Target: DUF4268 domain-containing protein from Flavobacteriales.

Target sequence: MFSKDEKKQFNSDFWNSFGLYMKKYNNRYGRLRWVNYRSNVKDIFFRLSMTPKEAIFSIEIQHNDDDIRELFYEQFLQLKTVLESSIGNDVVWEQVSFNQYDSPVSKISVHISDVSIYNKDDWKKTFQFYEKRMVGLHEFWEEFKEVFKQLED

Starting binder sequence: MSLEEQFRRFVEENAELYYRLYRKFLEANGKPLPPPSTDDPEVRRRFVELSIERFRKLRAENPEEFERIRRRGMTKRDLVRILMRVLQQLAEE

A model of the two together, with the target as the first chain:
Amino acid sequence: MFSKDEKKQFNSDFWNSFGLYMKKYNNRYGRLRWVNYRSNVKDIFFRLSMTPKEAIFSIEIQHNDDDIRELFYEQFLQLKTVLESSIGNDVVWEQVSFNQYDSPVSKISVHISDVSIYNKDDWKKTFQFYEKRMVGLHEFWEEFKEVFKQLED
Amino acid sequence: MSLEEQFRRFVEENAELYYRLYRKFLEANGKPLPPPSTDDPEVRRRFVELSIERFRKLRAENPEEFERIRRRGMTKRDLVRILMRVLQQLAEE
């Protein structure tokens, strides 16, 4: 059992260590914000989540307008085969999901189970999981982000 | 300007971007790849022509949808969505 301060320290150490792990890509891609990778398209977010039970990579589409959110989700679906070849298999596609405030979002995600942020032995496997997804995402996004930019008003 | 002319202009103005995407769709469907860019004017012209031919078919298959678009005015979002559908269908044969 970990205190609130210990849990904060695990979280800080985990993300700092992942950032350091990804520095090996600096020569190829320059200094990217792998932990907080910005899409530069409104209401499209790329999230990494590490919990006591699982690690998650997700693309979140958070437009308030249902029709706009559907438009962007459908754009990812049109690229499904290309996207999955870039970020890997076992992708979950959710046109309708809900955040913690019961607001609708669309979500495209991959996860691994049986890893904990509180077990440092799980960290390298989790970094490798995130690395595969984030490198693939970066290559996909550099190629296709302009198509998504053209969908913005 | 007609929907077809608006679509043609959009394809011409954005040809390199969408040609690259078209090649990705072809690759994902296990199809032979055309030349890697539209630097060759003939490649570019044929890509535009192919896109227009498929646009015409897509419009014929979806007359109510395209009539609604014609009446309210075609938007950039419509153009992106239509071109993506065109390219995906072309790559699937």

All structures and binding outcomes here are computed predictions, with no measured affinities behind them.

## Variant 1: position 77

Mutating the binder's arginine 77 to lysine decreases predicted affinity, so the starting design remains the parent sequence. Both side chains reach from helix 4 to the target's Leu71 and Leu151, but only arginine hydrogen-bonds to the Leu151 backbone. Lysine keeps the positive charge, which suggests that arginine's reach and bonding geometry matter here.

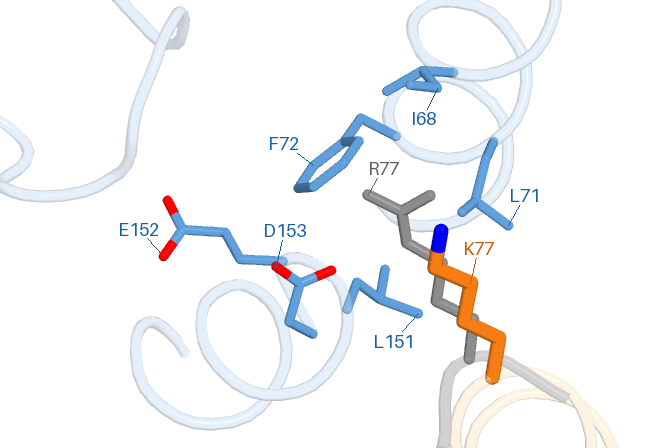
Arginine 77 to lysine, with the old side chain in gray, the new one in orange, and target residues including Leu71 and Leu151 in blue. These views use one predicted model apiece and draw its polar contacts as dashes; some don't hold up in repeat predictions, and the text doesn't count them.

## Variant 2: position 77

Arginine 77 to tyrosine is predicted to weaken binding greatly and is dropped. The ring still lies against target Leu71 and Leu151, but the backbone hydrogen bond is again missing, and binder helix 1 loses some packing. New hydrogen bonds to target Gln78 elsewhere apparently do not compensate.

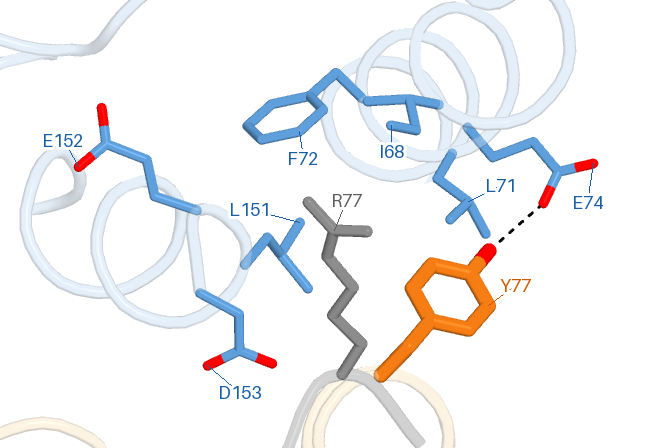
Arginine 77 to tyrosine, near target Leu71, Leu151 and Asp153.

## Variant 3: positions 10, 21 and 85

With phenylalanine 10 to tyrosine, leucine 21 to arginine and arginine 85 to lysine, predicted binding is weaker, and the parent sequence stays. Binder positions 10 and 85 have little contact either way. On helix 1, Arg21 gives up leucine's hydrophobic contact with target Leu79 and forms a salt bridge with Glu143. The binder's Asn14 and Leu17 also lose contacts, so the new charge pair may come at the expense of the helix's overall fit.

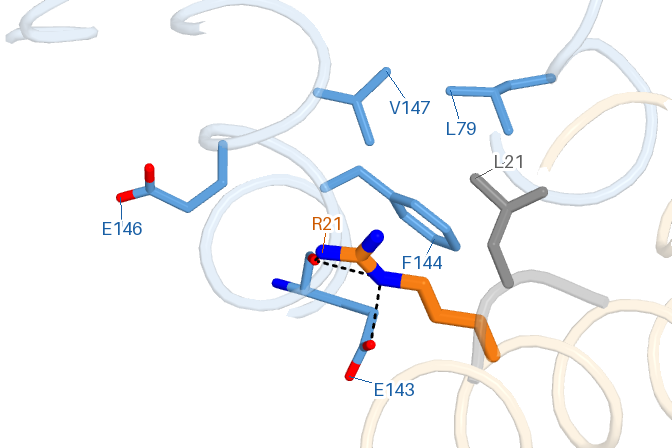
Leucine 21 to arginine, with target Leu79, Glu143 and Phe144.

## Variant 4: position 88

Glutamine 88 to arginine increases predicted affinity and enters the parent sequence. The glutamine, on helix 4, only grazes target Gln78. Arginine lies against that residue and hydrogen-bonds to both its side chain and its backbone, probably helped by its length and extra donor groups. Binder Phe10 also settles against target Gln150.

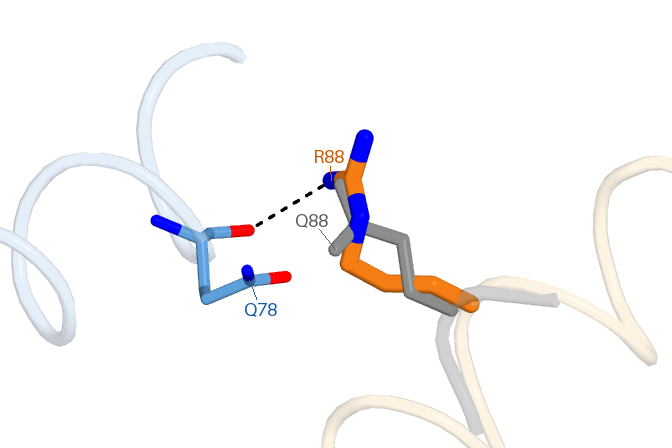
Glutamine 88 to arginine, beside target Gln78.

## Variant 5: positions 10, 80 and 88

Combining phenylalanine 10 to glutamine, valine 80 to leucine and arginine 88 to leucine sharply decreases predicted affinity, and none is kept. In the parent sequence, these positions meet target Gln150, Leu151 and Gln78, respectively. The variant cannot be placed reliably on the target, so its contacts are unknown. Leucine cannot supply arginine's side-chain hydrogen bonds and might crowd position 80, but neither explanation is tested alone.

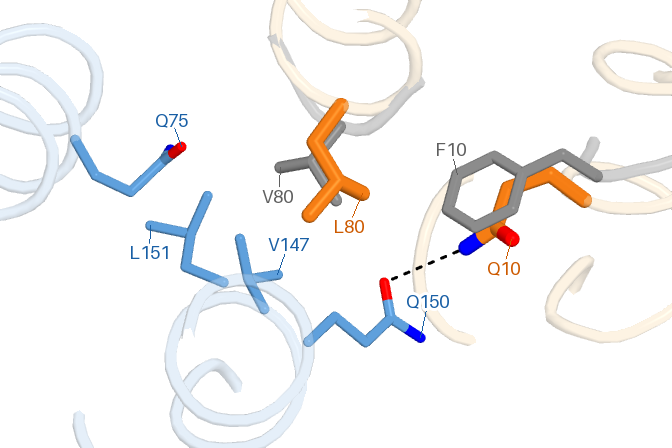
Valine 80 to leucine and phenylalanine 10 to glutamine, with target Val147, Gln150 and Leu151.

## Variant 6: positions 18, 20 and 88

Tyrosine 18 to valine, arginine 20 to phenylalanine and arginine 88 to asparagine together make predicted binding much weaker and are discarded. In the parent sequence, Tyr18 hydrogen-bonds to target Gln150, Arg20 pairs with Glu143, and Arg88 bonds to Gln78. The replacements are nonpolar or shorter and plausibly cannot keep these links, although no dependable model of the complex is available to show it.

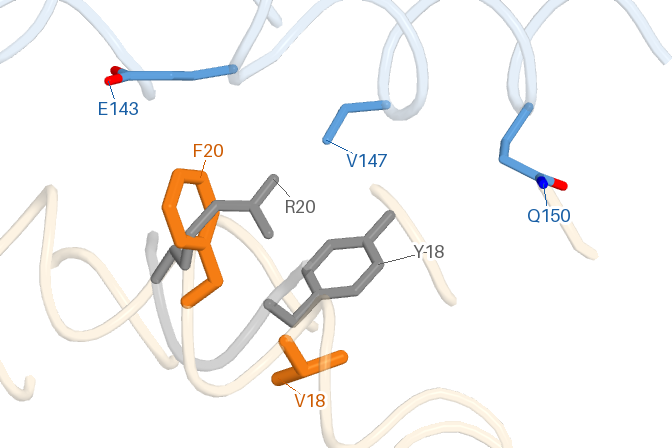
Arginine 20 to phenylalanine and tyrosine 18 to valine, with target Glu143, Val147 and Gln150.

## Variant 7: positions 17, 21 and 25

This variant carries leucine 17 to asparagine, leucine 21 to phenylalanine and phenylalanine 25 to asparagine. Predicted affinity decreases steeply, leaving the parent sequence unchanged. Binder Leu17 covers target Glu146 and Val147, and Phe25 covers Leu79 and Val82, whereas the polar asparagines hardly reach the target. Since Phe21 keeps leucine's partners, lost hydrophobic packing at 17 and 25 is the likelier cause.

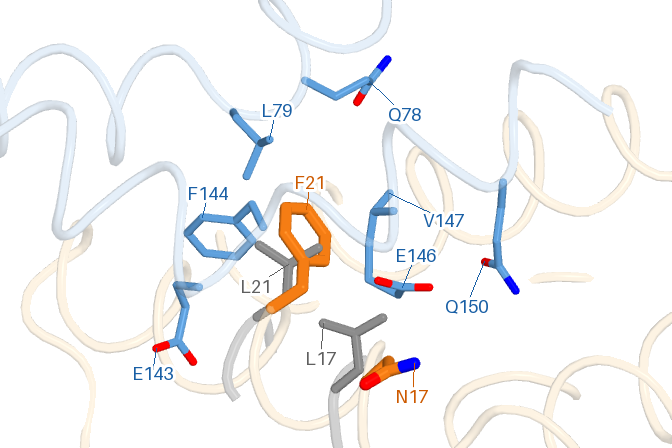
Leucine 21 to phenylalanine and leucine 17 to asparagine, near target Leu79, Phe144, Glu146 and Val147.

## Variant 8: positions 21, 39 and 84

Leucine 21 to glycine, aspartate 39 to glutamate and methionine 84 to isoleucine are jointly predicted to strengthen binding greatly, and all join the parent sequence. Binder Ile84 keeps methionine's contact with target Leu79 and trades polar Gln75 for hydrophobic Val147. Gly21 gives up leucine's packing on target Leu79 and Phe144, while position 39 sits in a loop without lasting target contact. Removing bulk at 21 may let the branched isoleucine fit this nonpolar patch, but the contributions cannot be separated.

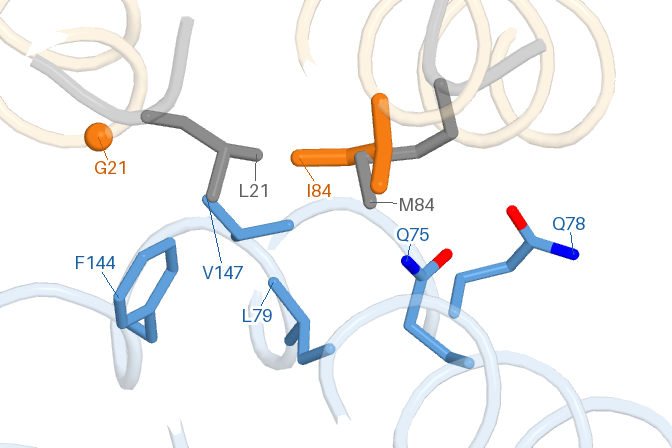
Methionine 84 to isoleucine and leucine 21 to glycine, with target Leu79, Phe144 and Val147.

## Variant 9: position 51

Serine 51 to alanine leaves predicted affinity about the same and is not adopted. Neither residue, on binder helix 2, holds a contact with the target, so removing the hydroxyl has no evident cost.

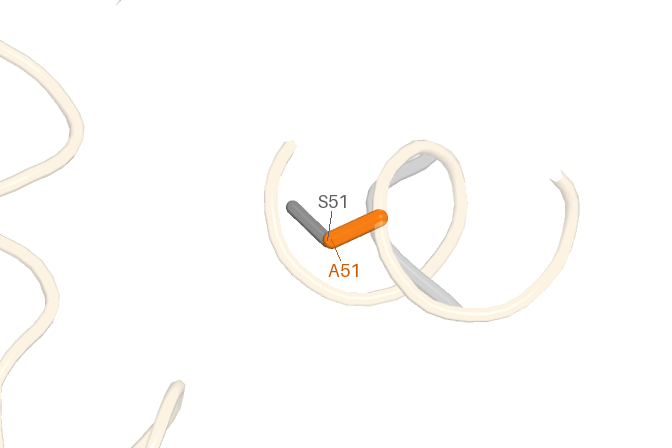
Serine 51 to alanine, with no target residue close enough to draw.

## Variant 10: positions 28, 76 and 81

After alanine 28 to phenylalanine, lysine 76 to histidine and arginine 81 to leucine, predicted binding is far weaker, and the parent sequence stands. The bulky Phe28 keeps target Thr81 but exchanges Val82 for Ser85. His76 bonds to the backbone of target Gln150 instead of packing against it, and Leu81 touches Gln75 as well as Leu71. Binder Arg20 loses its salt bridge to target Glu143. Crowding at 28 or reduced positive charge near an acidic surface could each contribute.

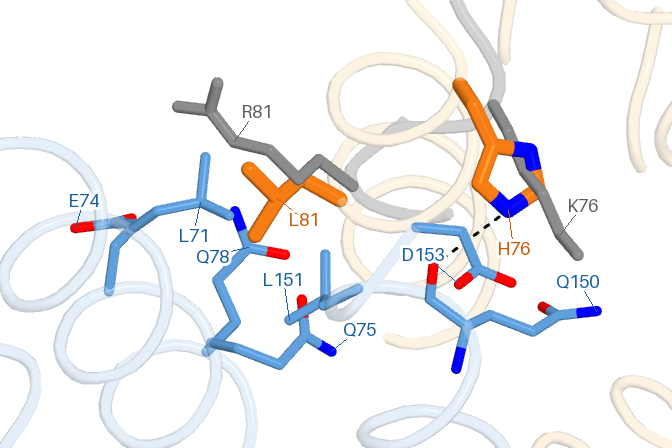
Arginine 81 to leucine and lysine 76 to histidine, near target Leu71, Gln75 and Gln150.

## Variant 11: position 88

Reverting arginine 88 to glutamine has little effect on predicted binding, so Arg88 stays. Glutamine loses the hydrogen bond to target Gln78, but the binder's Arg81 backbone and Ile84 take up contact with that residue and may compensate. Arginine's earlier benefit therefore seems to depend on the surrounding sequence.

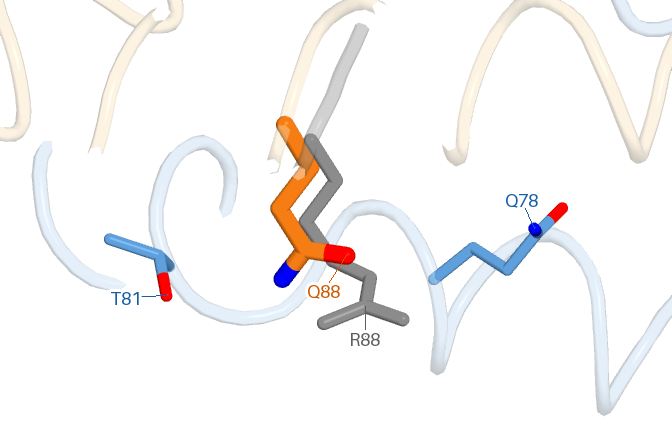
Arginine 88 to glutamine, with target Gln78 and Thr81.

## Variant 12: positions 29, 51 and 89

With asparagine 29 to valine, serine 51 to alanine and glutamine 89 to glutamate, predicted affinity increases, and this becomes the parent sequence. Binder position 29 only brushes target Thr81 before and after, and the others make no persistent contact. The contacts do not explain the gain, and Ala51 alone makes little difference in variant 9.

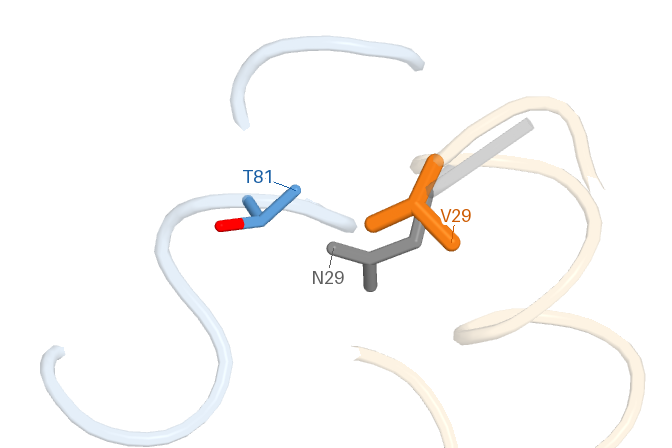
Asparagine 29 to valine, beside target Thr81.

## Variant 13: positions 14, 20 and 28

Asparagine 14 to phenylalanine, arginine 20 to lysine and alanine 28 to glutamate are predicted to weaken binding severely and are not carried forward. The bound arrangement is too uncertain to assign new contacts. Phenylalanine cannot reproduce Asn14's hydrogen bond to target Gln150, and glutamate would bring charge and bulk against target Thr81 and Val82. Lysine could in principle still pair with target Glu143.

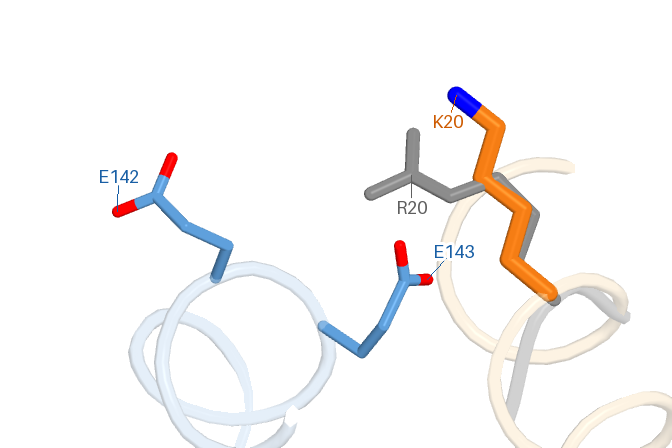
Arginine 20 to lysine, with the variant laid onto the parent sequence's pose, near target Glu142 and Glu143.

## Variant 14: position 81

For arginine 81 to phenylalanine, predicted affinity is essentially unchanged, and arginine is retained. The ring keeps target Leu71 and spreads across Glu74, Gln75 and Gln78, while its backbone bonds to Gln78. Binder Arg88 loses its own bond to that residue, which may offset the added packing.

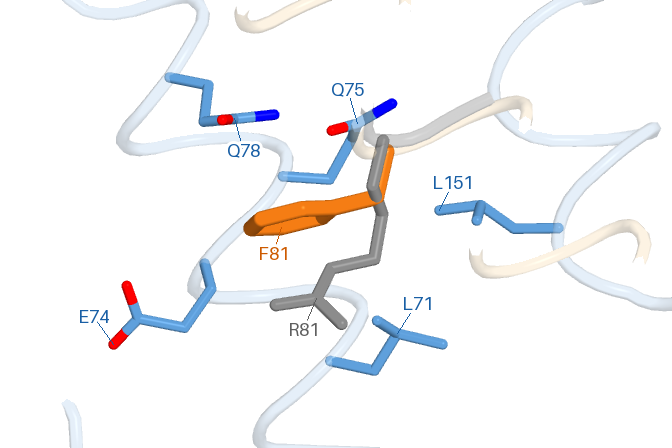
Arginine 81 to phenylalanine, with target Leu71, Glu74, Gln75 and Gln78.

## Variant 15: positions 20, 25 and 28

Arginine 20 to glutamine, phenylalanine 25 to tyrosine and alanine 28 to leucine bring a large decrease in predicted affinity and are set aside. Neutral Gln20 cannot form the salt bridge with target Glu143. Tyr25 shifts from target Leu79 to Thr81, and Leu28 retains only Val82. Both the lost charge pair and poorer packing along helix 1 may be responsible.

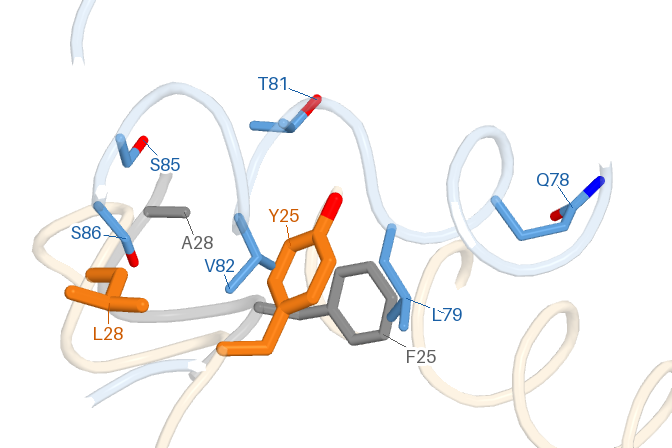
Phenylalanine 25 to tyrosine and alanine 28 to leucine, near target Leu79, Thr81 and Val82.

## Final design

The best design is variant 12, with a confidently modelled interface and much stronger predicted binding than the start. It carries Arg88 from variant 4, Gly21, Glu39 and Ile84 from variant 8, and its own Val29, Ala51 and Glu89.

Final binder sequence: MSLEEQFRRFVEENAELYYRGYRKFLEAVGKPLPPPSTEDPEVRRRFVELAIERFRKLRAENPEEFERIRRRGMTKRDLVRILIRVLRELAEE

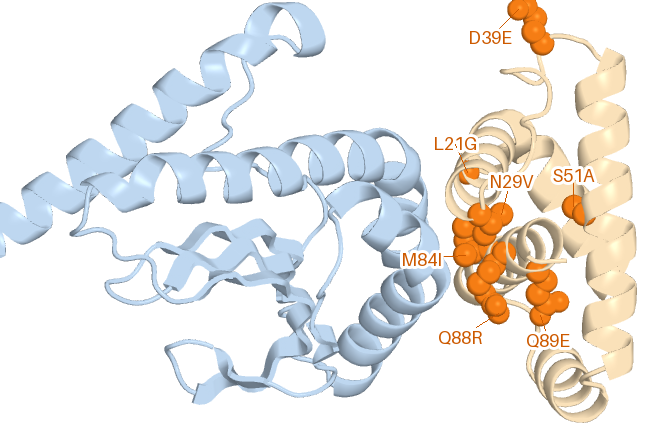
The whole final complex, with the target in pale blue, the binder in pale orange, and side chains that differ from the start as orange spheres.

## What this target wants

The predictions favor hydrophobic side chains from binder helices 1 and 4 on the target's nonpolar patch: Leu17 and Tyr18 on Val147, Phe25 on Leu79 and Val82, Val80 on Leu151, and Ile84 on Leu79 and Val147. Small residues appear to suit binder positions 21 and 28, though that evidence comes only from combined mutations.

Polar contacts surround this patch. Binder Arg77 has the clearest support, bonding to the target's Leu151 backbone and, in the final design, pairing with Asp153. Binder Asn14 and Tyr18 hydrogen-bond to target Gln150, and Arg20 supplies a positive charge for Glu143. Binder Arg88 helps in only one of the two backgrounds tested, and position 81 accepts arginine or phenylalanine.

The predictions argue against replacing Arg77, even with lysine. Less directly, they disfavor small polar residues at 17 and 25, bulk or charge at 28, and loss of the polar contacts at 14, 18 and 20.